# Refining a nanobody against an archaeal acyl-CoA hydrolase

Target, an acyl-CoA hydrolase from Archaea: MANEDQKSWKDSYTAIERLVLPPDTNIFNALYGGRLVEWIDNVASIVSFKHSRRRTVTGSMDSIFFLSQIRMGDIVTMKGRINYVGKTTMEIEVDVFSEESLTGERKFATKAYLTYVAIDQNGKATSVPRLKLETEDDKRRFKEGEERSRERTAKLNSVKEEAKAYDLS

Starting nanobody: QVQLVESGGGLVQAGGSLRLSCGASGTDRIASIMGWYRQASGKQRELVASIDTFLDPNYADSVKGRFTISRDNAKNTVYLQMNSLKPEDTAVYYCKALLFTRFGPRPYWGQGTQVTVSS

Here is the predicted structure of the unmutated complex.
Amino acid sequence: MANEDQKSWKDSYTAIERLVLPPDTNIFNALYGGRLVEWIDNVASIVSFKHSRRRTVTGSMDSIFFLSQIRMGDIVTMKGRINYVGKTTMEIEVDVFSEESLTGERKFATKAYLTYVAIDQNGKATSVPRLKLETEDDKRRFKEGEERSRERTAKLNSVKEEAKAYDLS
Amino acid sequence: QVQLVESGGGLVQAGGSLRLSCGASGTDRIASIMGWYRQASGKQRELVASIDTFLDPNYADSVKGRFTISRDNAKNTVYLQMNSLKPEDTAVYYCKALLFTRFGPRPYWGQGTQVTVSS
Repeated sequence: MANEDQKSWKDSYTAIERLVLPPDTNIFNALYGGRLVEWIDNVASIVSFKHSRRRTVTGSMDSIFFLSQIRMGDIVTMKGRINYVGKTTMEIEVDVFSEESLTGERKFATKAYLTYVAIDQNGKATSVPRLKLETEDDKRRFKEGEERSRERTAKLNSVKEEAKAYDLS
Repeated sequence: QVQLVESGGGLVQAGGSLRLSCGASGTDRIASIMGWYRQASGKQRELVASIDTFLDPNYADSVKGRFTISRDNAKNTVYLQMNSLKPEDTAVYYCKALLFTRFGPRPYWGQGTQVTVSS
């Protein structure tokens, strides 16, 4: 029986640190953007699992604006929080910081918004718990996430129409 | 238009205290990072303290234990409590906020407030 219990964003909040190692970097010792995206996706997937307690799949990832390069030996901190839920979907924000390991200098490296879809054992979308809105900050984040969700739906419908055209050709 | 307005600066004797505040107006968006920078005469602008939306602070070594940063996310307002002030804390203090807009991240700066610590 699907449970409509409300959950706090704090129940699924996830923070992970990683040291940037040589295999994570290019020949110029900069962290590969794709590796960072992989780490971001992993953090967001954990948040989605903890909130829904269902299998989840990545539905989309919004544009990411890299504010600075991350270098070998830096400490990367990633903080994942759920902002918004639809019926079967969860918007998760991942904020990324880098810290120079020898000086402790910390920079805000990027922010990402990811949408995850909860699925049942047959791979069909299934409902997620509602999000408890306890503070004015929670309410503002939910409102912003709802607007981003509308923008994503419009873009997705455009992509689906293009895919149908390919199938007909 | 987004504006940052600082207040709380002034002249204080060494060992004294001041509290700076800075509010962001002209936006509904929550600033991802808010913080304080300072620039002493003839020197480069330097970070004093910053705070993220999870209320986790970051301090320059020179102010740890003496300064406390805090913020109110609902009001988009950041505060800096400055205790045990020293003459070397004399500077113009600037508020900074990083907002994520539909066009990406945008930094905004206040016009600055003078803090003068007399010996």

The site lies mostly on the target's strands, where aromatic Phe65, Phe97 and Phe108 sit among basic Lys79, Arg81, Arg106, Lys107 and Lys111. Helices contribute Trp9, Asp137 and Arg140. Numbering runs sequentially along each chain and follows no antibody scheme.

All structures and binding outcomes here are computed, not measured. Each variant is made from the current lead, the best design up to that point.

## I33L and L98Y

In your opinion, do I33L and L98Y push the nanobody's affinity up or down?

Prediction: Up. In CDR1, Ile33 only grazes target Phe97 and Phe108, whereas Leu33 rests against both and against Arg106 and Lys107. In CDR3, Tyr98 keeps the leucine's contact with target Phe108 and adds Lys107. The nanobody shifts, and its framework Tyr37 gains a hydrogen bond to target Glu105. Fuller coverage of these strands probably helps, though neither mutation can be credited alone. This variant becomes the current lead.

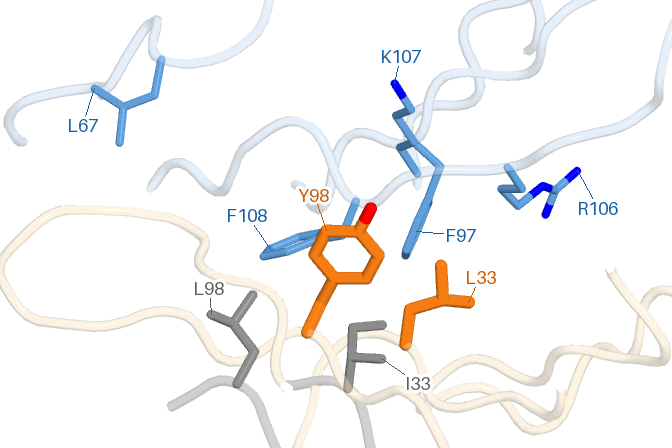
I33L and L98Y beside target Phe97, Arg106, Lys107 and Phe108, with old side chains gray, new ones orange and target residues blue. Only one of the repeated predictions is pictured each time, with dashes for its possible hydrogen bonds; some don't hold up in repeat predictions, and the text doesn't count them.

## I30D and L33E

Does the variant with I30D and L33E bind less well than the current lead?

Prediction: Yes, far less well. In the lead's CDR1, Ile30 leans on target Arg140, and Leu33 covers the patch around target Phe97 and Phe108. The variant cannot be placed reliably, so its contacts are unknown. Burying a carboxylate against aromatic rings may cost more than the nearby positive charges repay.

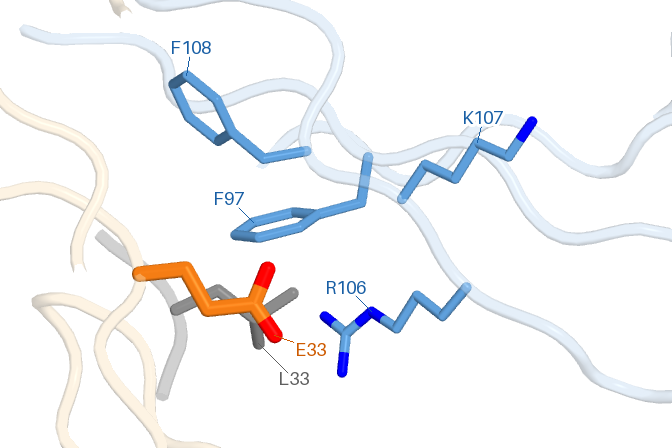
L33E beside target Phe97, Arg106, Lys107 and Phe108.

## F54V and F100W

Rank F54V with F100W against the current lead: which binds more strongly?

Prediction: The lead, by a wide margin. Its CDR2 Phe54 nestles among target Trp9, Tyr13, Lys79 and Arg81, while its CDR3 Phe100 meets target Phe65, Phe108 and Lys111. No dependable complex emerges for the variant. Valine may underfill one site, tryptophan may crowd the other, or both.

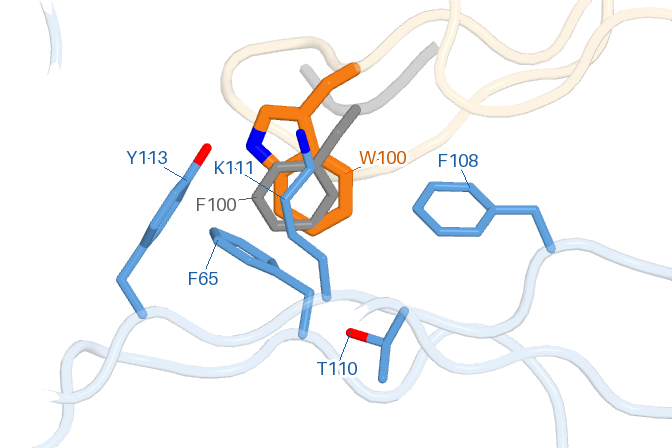
F100W beside target Phe65, Phe108, Lys111 and Tyr113.

## D56V and F100V

Is binding increased, decreased or unchanged by D56V and F100V?

Prediction: Greatly decreased. CDR2 loses the charge that lets Asp56 form a salt bridge with target Lys79, and CDR3 loses the ring that meets target Phe65 and Phe108. Either loss could matter, and where the variant would sit is uncertain.

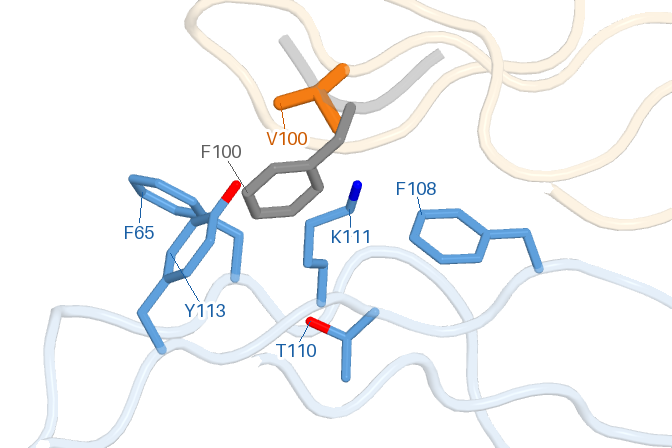
F100V beside target Phe65, Phe108, Lys111 and Tyr113.

## F103Y

Would you expect F103Y to move affinity up or down?

Prediction: Neither direction, it seems. Either ring at this CDR3 position only brushes target Phe65 and Leu67, so the added hydroxyl probably has little to do. Elsewhere, binder Lys96 gains a salt bridge to target Glu105, while binder Leu33 loses contact with target Phe108. The lead stays as it is.

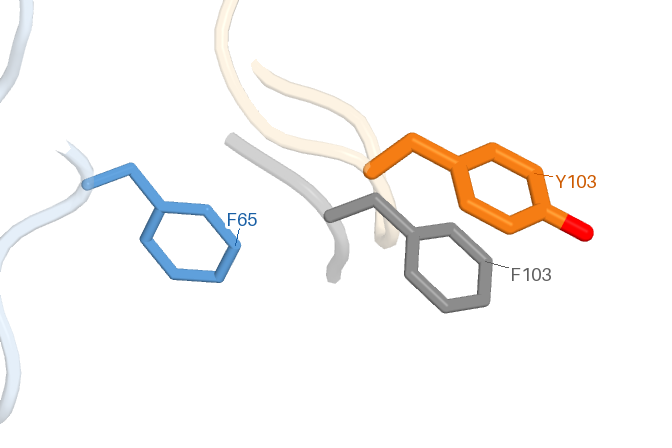
F103Y beside target Phe65.

## G104N

Does the G104N variant bind less well than the current lead?

Prediction: Yes, much less well. The binder's Gly104, in CDR3, hardly meets target Phe65 and Leu67, and the variant has no trustworthy placement, so contacts do not explain the drop. The loop may need a backbone shape or tight clearance that glycine allows.

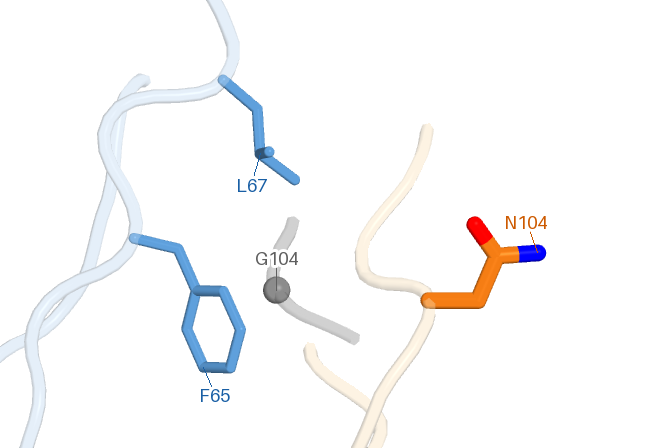
G104N, overlaid on the lead's pose, beside target Phe65 and Leu67.

## F54Y

Which binds more strongly, the F54Y variant or the current lead?

Prediction: The variant appears far stronger. Tyr54 in CDR2 touches the same target residues as phenylalanine: Trp9, Tyr13, Lys79 and Arg81. Contacts alone therefore leave the gain unexplained. Plausibly the ring preserves the fit while the hydroxyl suits the partly polar surroundings. F54Y is carried forward.

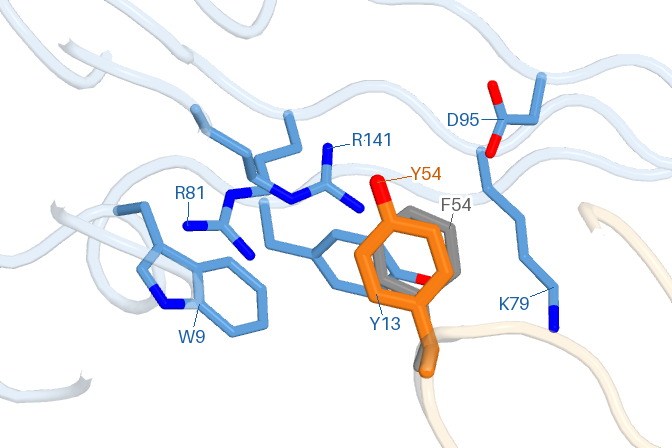
F54Y among target Trp9, Tyr13, Lys79 and Arg81.

## D56G, F100I and F103Y

How would you classify binding after D56G, F100I and F103Y: increased, decreased or unchanged?

Prediction: Sharply decreased. Glycine cannot replace binder Asp56's salt bridge to target Lys79, and isoleucine lacks the flat face that binder Phe100 offers target Phe65 and Phe108. The variant finds no convincing position. Since the peripheral F103Y is neutral alone, suspicion falls on the other two mutations.

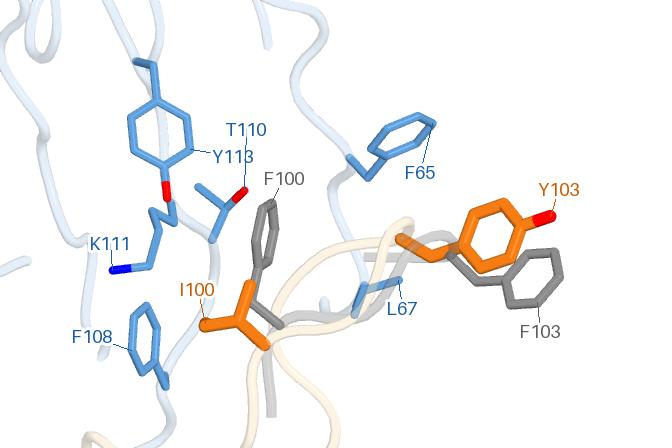
F100I and F103Y beside target Phe65, Leu67, Phe108 and Lys111.

## I30R, T53S and F103Y

What is your view: do I30R, T53S and F103Y send affinity up or down?

Prediction: Up. In CDR1, Ile30's contact with target Arg140 gives way to a salt bridge from Arg30 to target Asp137, although Arg140's like charge remains close. Binder positions 53 in CDR2 and 103 in CDR3 make only glancing contact before and after. Binder Ser50 gains hydrogen bonding to target Arg106, and binder Asp52 a salt bridge to it. These polar links may explain the gain, but the credit belongs to the set. All three mutations join the lead.

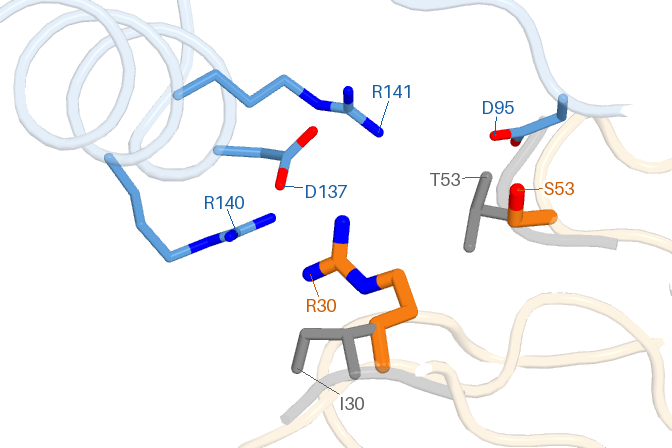
I30R and T53S beside target Asp95, Asp137, Arg140 and Arg141.

## D52N and Y98F

Does the variant carrying D52N and Y98F bind less well than the current lead?

Prediction: Yes, far less well. In the lead, CDR2 Asp52 bridges target Lys79 and Arg106, and CDR3 Tyr98 lies against target Lys107 and Phe108. The variant keeps similar shapes but drops a charge and a hydroxyl, and its placement is unresolved. The charge seems the likelier cause, though it is not tested separately.

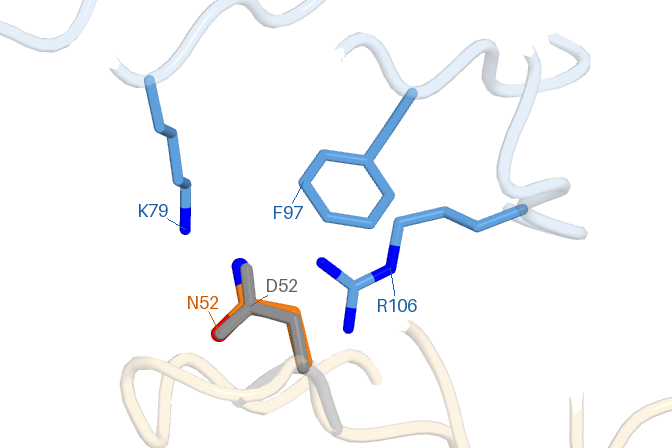
D52N, overlaid on the lead's pose, beside target Lys79, Phe97 and Arg106.

## Y54W

Rank Y54W against the current lead: which holds the target more strongly?

Prediction: The lead, by far. Trp54 in CDR2 keeps the tyrosine's partners and even adds a hydrogen bond to target Asp95, while binder Leu33 loses contact with target Phe97. The contacts hardly account for so large a drop. Perhaps the bulkier ring disturbs how the neighboring loops settle.

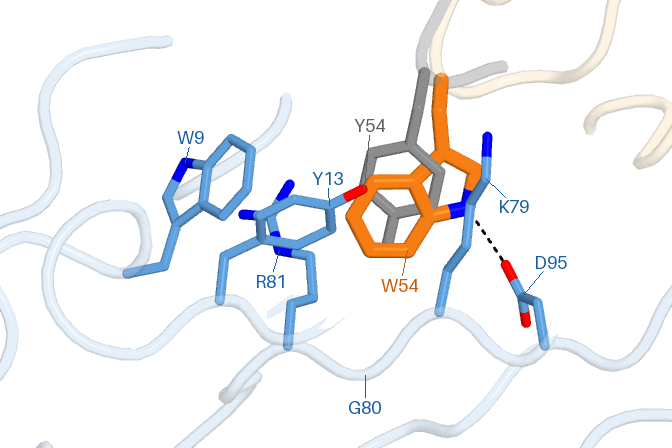
Y54W among target Trp9, Tyr13, Lys79, Arg81 and Asp95.

## D56N

Does D56N leave binding increased, decreased or unchanged?

Prediction: Decreased. Asn56 in CDR2 retains the backbone hydrogen bond to target Arg106 but loses aspartate's salt bridge to target Lys79. Because the two side chains are nearly the same size, this single mutation suggests that the charge itself contributes.

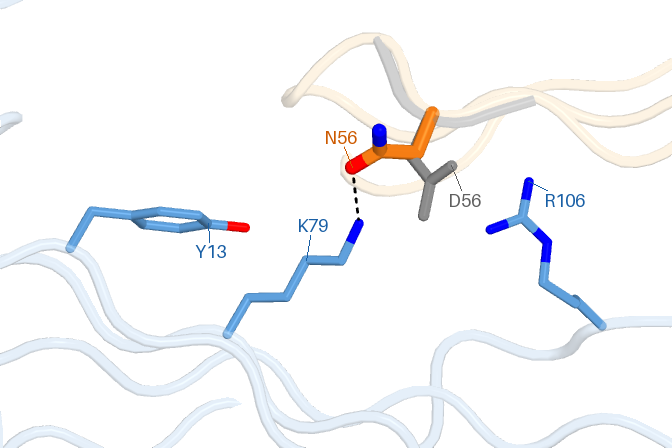
D56N beside target Tyr13, Lys79 and Arg106.

## R30T, S32D and Y98L

Do you think R30T, S32D and Y98L push affinity up or down?

Prediction: Down, steeply. In CDR1, Thr30 trades the salt bridge with target Asp137 for hydrogen bonds to Asp137 and Arg140. Binder Asp32 still touches target Phe108 and now pairs with Lys111, but it approaches the target's Glu93 and Asp95, which probably repel it. In CDR3, Leu98 gives up target Lys107. The nanobody shifts, and its Leu33 loses target Phe97, Arg106 and Lys107. No single mutation can be blamed.

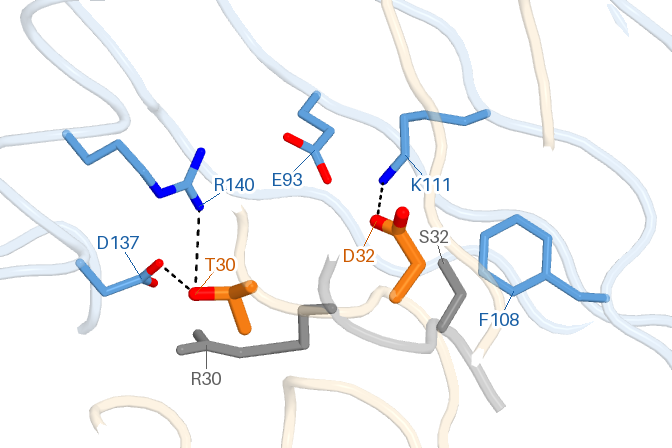
S32D and R30T beside target Glu93, Phe108, Lys111, Asp137 and Arg140.

## L33H

Does the L33H variant bind less well than the current lead?

Prediction: Yes, much less well. Leu33 in CDR1 fits against target Phe97, Arg106 and Lys107, whereas histidine yields no reliable arrangement. A rigid, polar ring probably suits this spot poorly, in keeping with the earlier variant containing L33E.

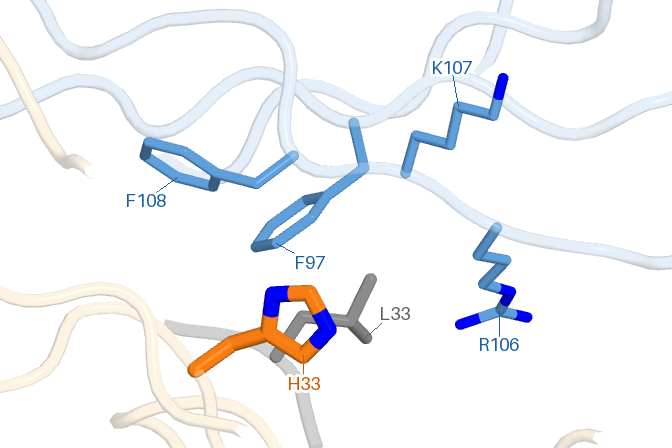
L33H beside target Phe97, Arg106, Lys107 and Phe108.

## P57A and Y103E

Which ranks as the stronger binder, P57A with Y103E or the current lead?

Prediction: Neither; they look equivalent. Before and after, CDR2 position 57 only skims target Arg106, and CDR3 position 103 only skims target Phe65 and Leu67. Binder Asn58 gains contact with target Arg106 without evident benefit. These fringe positions seem tolerant, and the lead is unchanged.

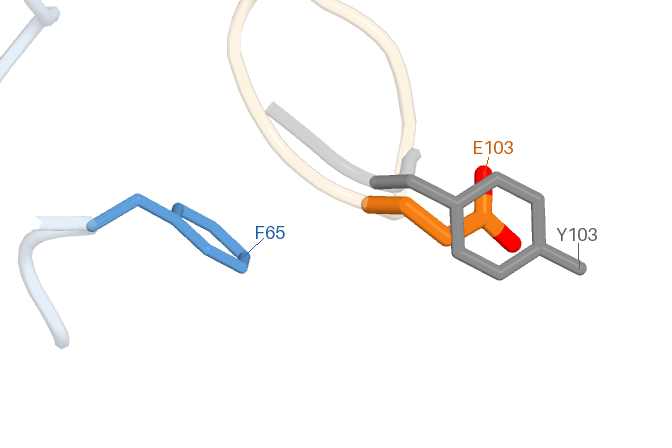
Y103E beside target Phe65.

## Y54I, F100I and R102Y

With Y54I, F100I and R102Y, is binding increased, decreased or unchanged?

Prediction: Greatly decreased. In CDR2, Ile54 keeps target Trp9 and Tyr13 but loses Lys79 and Arg81. In CDR3, Ile100 keeps target Phe108 but loses Phe65 and Lys111, while binder position 102 stays marginal. Binder Ser50 also loses its hydrogen bonds to target Arg106. The two lost rings are the likely cause, as isoleucine spans less of each site.

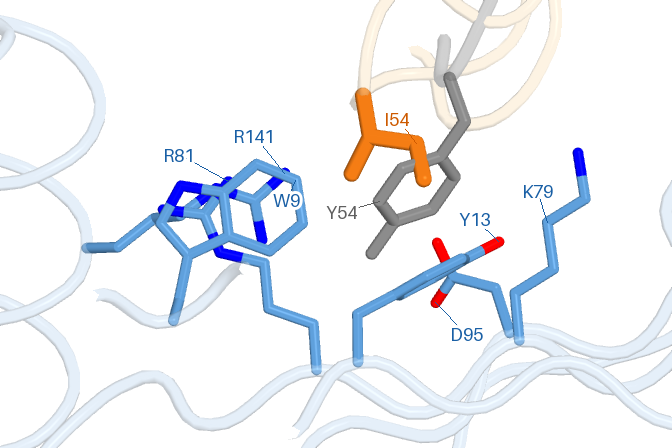
Y54I among target Trp9, Tyr13, Lys79 and Arg81.

## S50A and D52F

Does the variant with S50A and D52F bind less well than the current lead?

Prediction: Yes, far less well. In the lead's CDR2, Ser50 hydrogen-bonds to target Arg106, and Asp52 pairs with target Lys79 and Arg106. The variant cannot be positioned with any certainty. Removing a hydroxyl and a carboxylate probably leaves those charges short of partners, and phenylalanine may also crowd them.

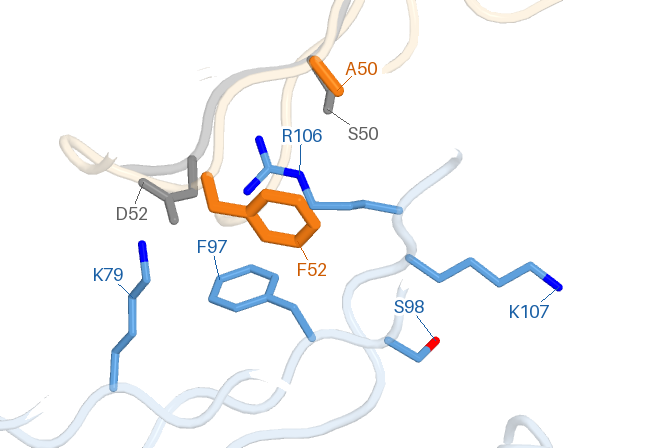
D52F and S50A, overlaid on the lead's pose, beside target Lys79, Phe97 and Arg106.

## What does this target want from a binder?

The best design carries I30R, I33L, T53S, F54Y, L98Y and F103Y, and is predicted to bind far better than the start, with a confidently modelled interface.

Final nanobody: QVQLVESGGGLVQAGGSLRLSCGASGTDRRASLMGWYRQASGKQRELVASIDSYLDPNYADSVKGRFTISRDNAKNTVYLQMNSLKPEDTAVYYCKAYLFTRYGPRPYWGQGTQVTVSS

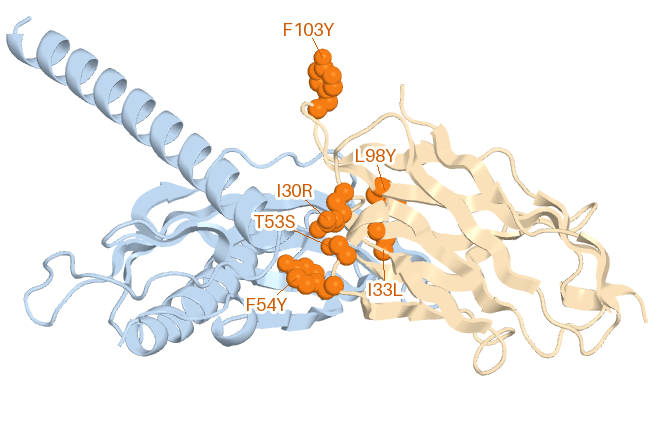
The final complex, with the target pale blue, the binder pale orange and side chains that differ from the start as orange spheres.

The predictions favor aromatic rings at two binder positions. Tyrosine at 54, against target Trp9, Tyr13, Lys79 and Arg81, does far better than phenylalanine or tryptophan. Phenylalanine at 100 spans target Phe65, Phe108 and Lys111, and every variant replacing it fares badly, though always alongside other mutations. Binder Leu33 and Tyr98, favored as a pair, cover target Phe97 and Arg106 through Phe108.

They also favor acidic and polar partners for the target's Lys79 and Arg106, supplied by binder Asp52, Asp56 and Ser50. Binder Arg30 pairs with target Asp137, though its own contribution is not isolated. Binder positions 57 and 103 tolerate the changes tried.

On the binder, the predictions argue against polar residues at 33, neutralizing 52 or 56, shrinking or enlarging the ring systems at 54 and 100, and replacing Gly104 with asparagine. More tentatively, they discourage an acid at 32, near target Glu93 and Asp95.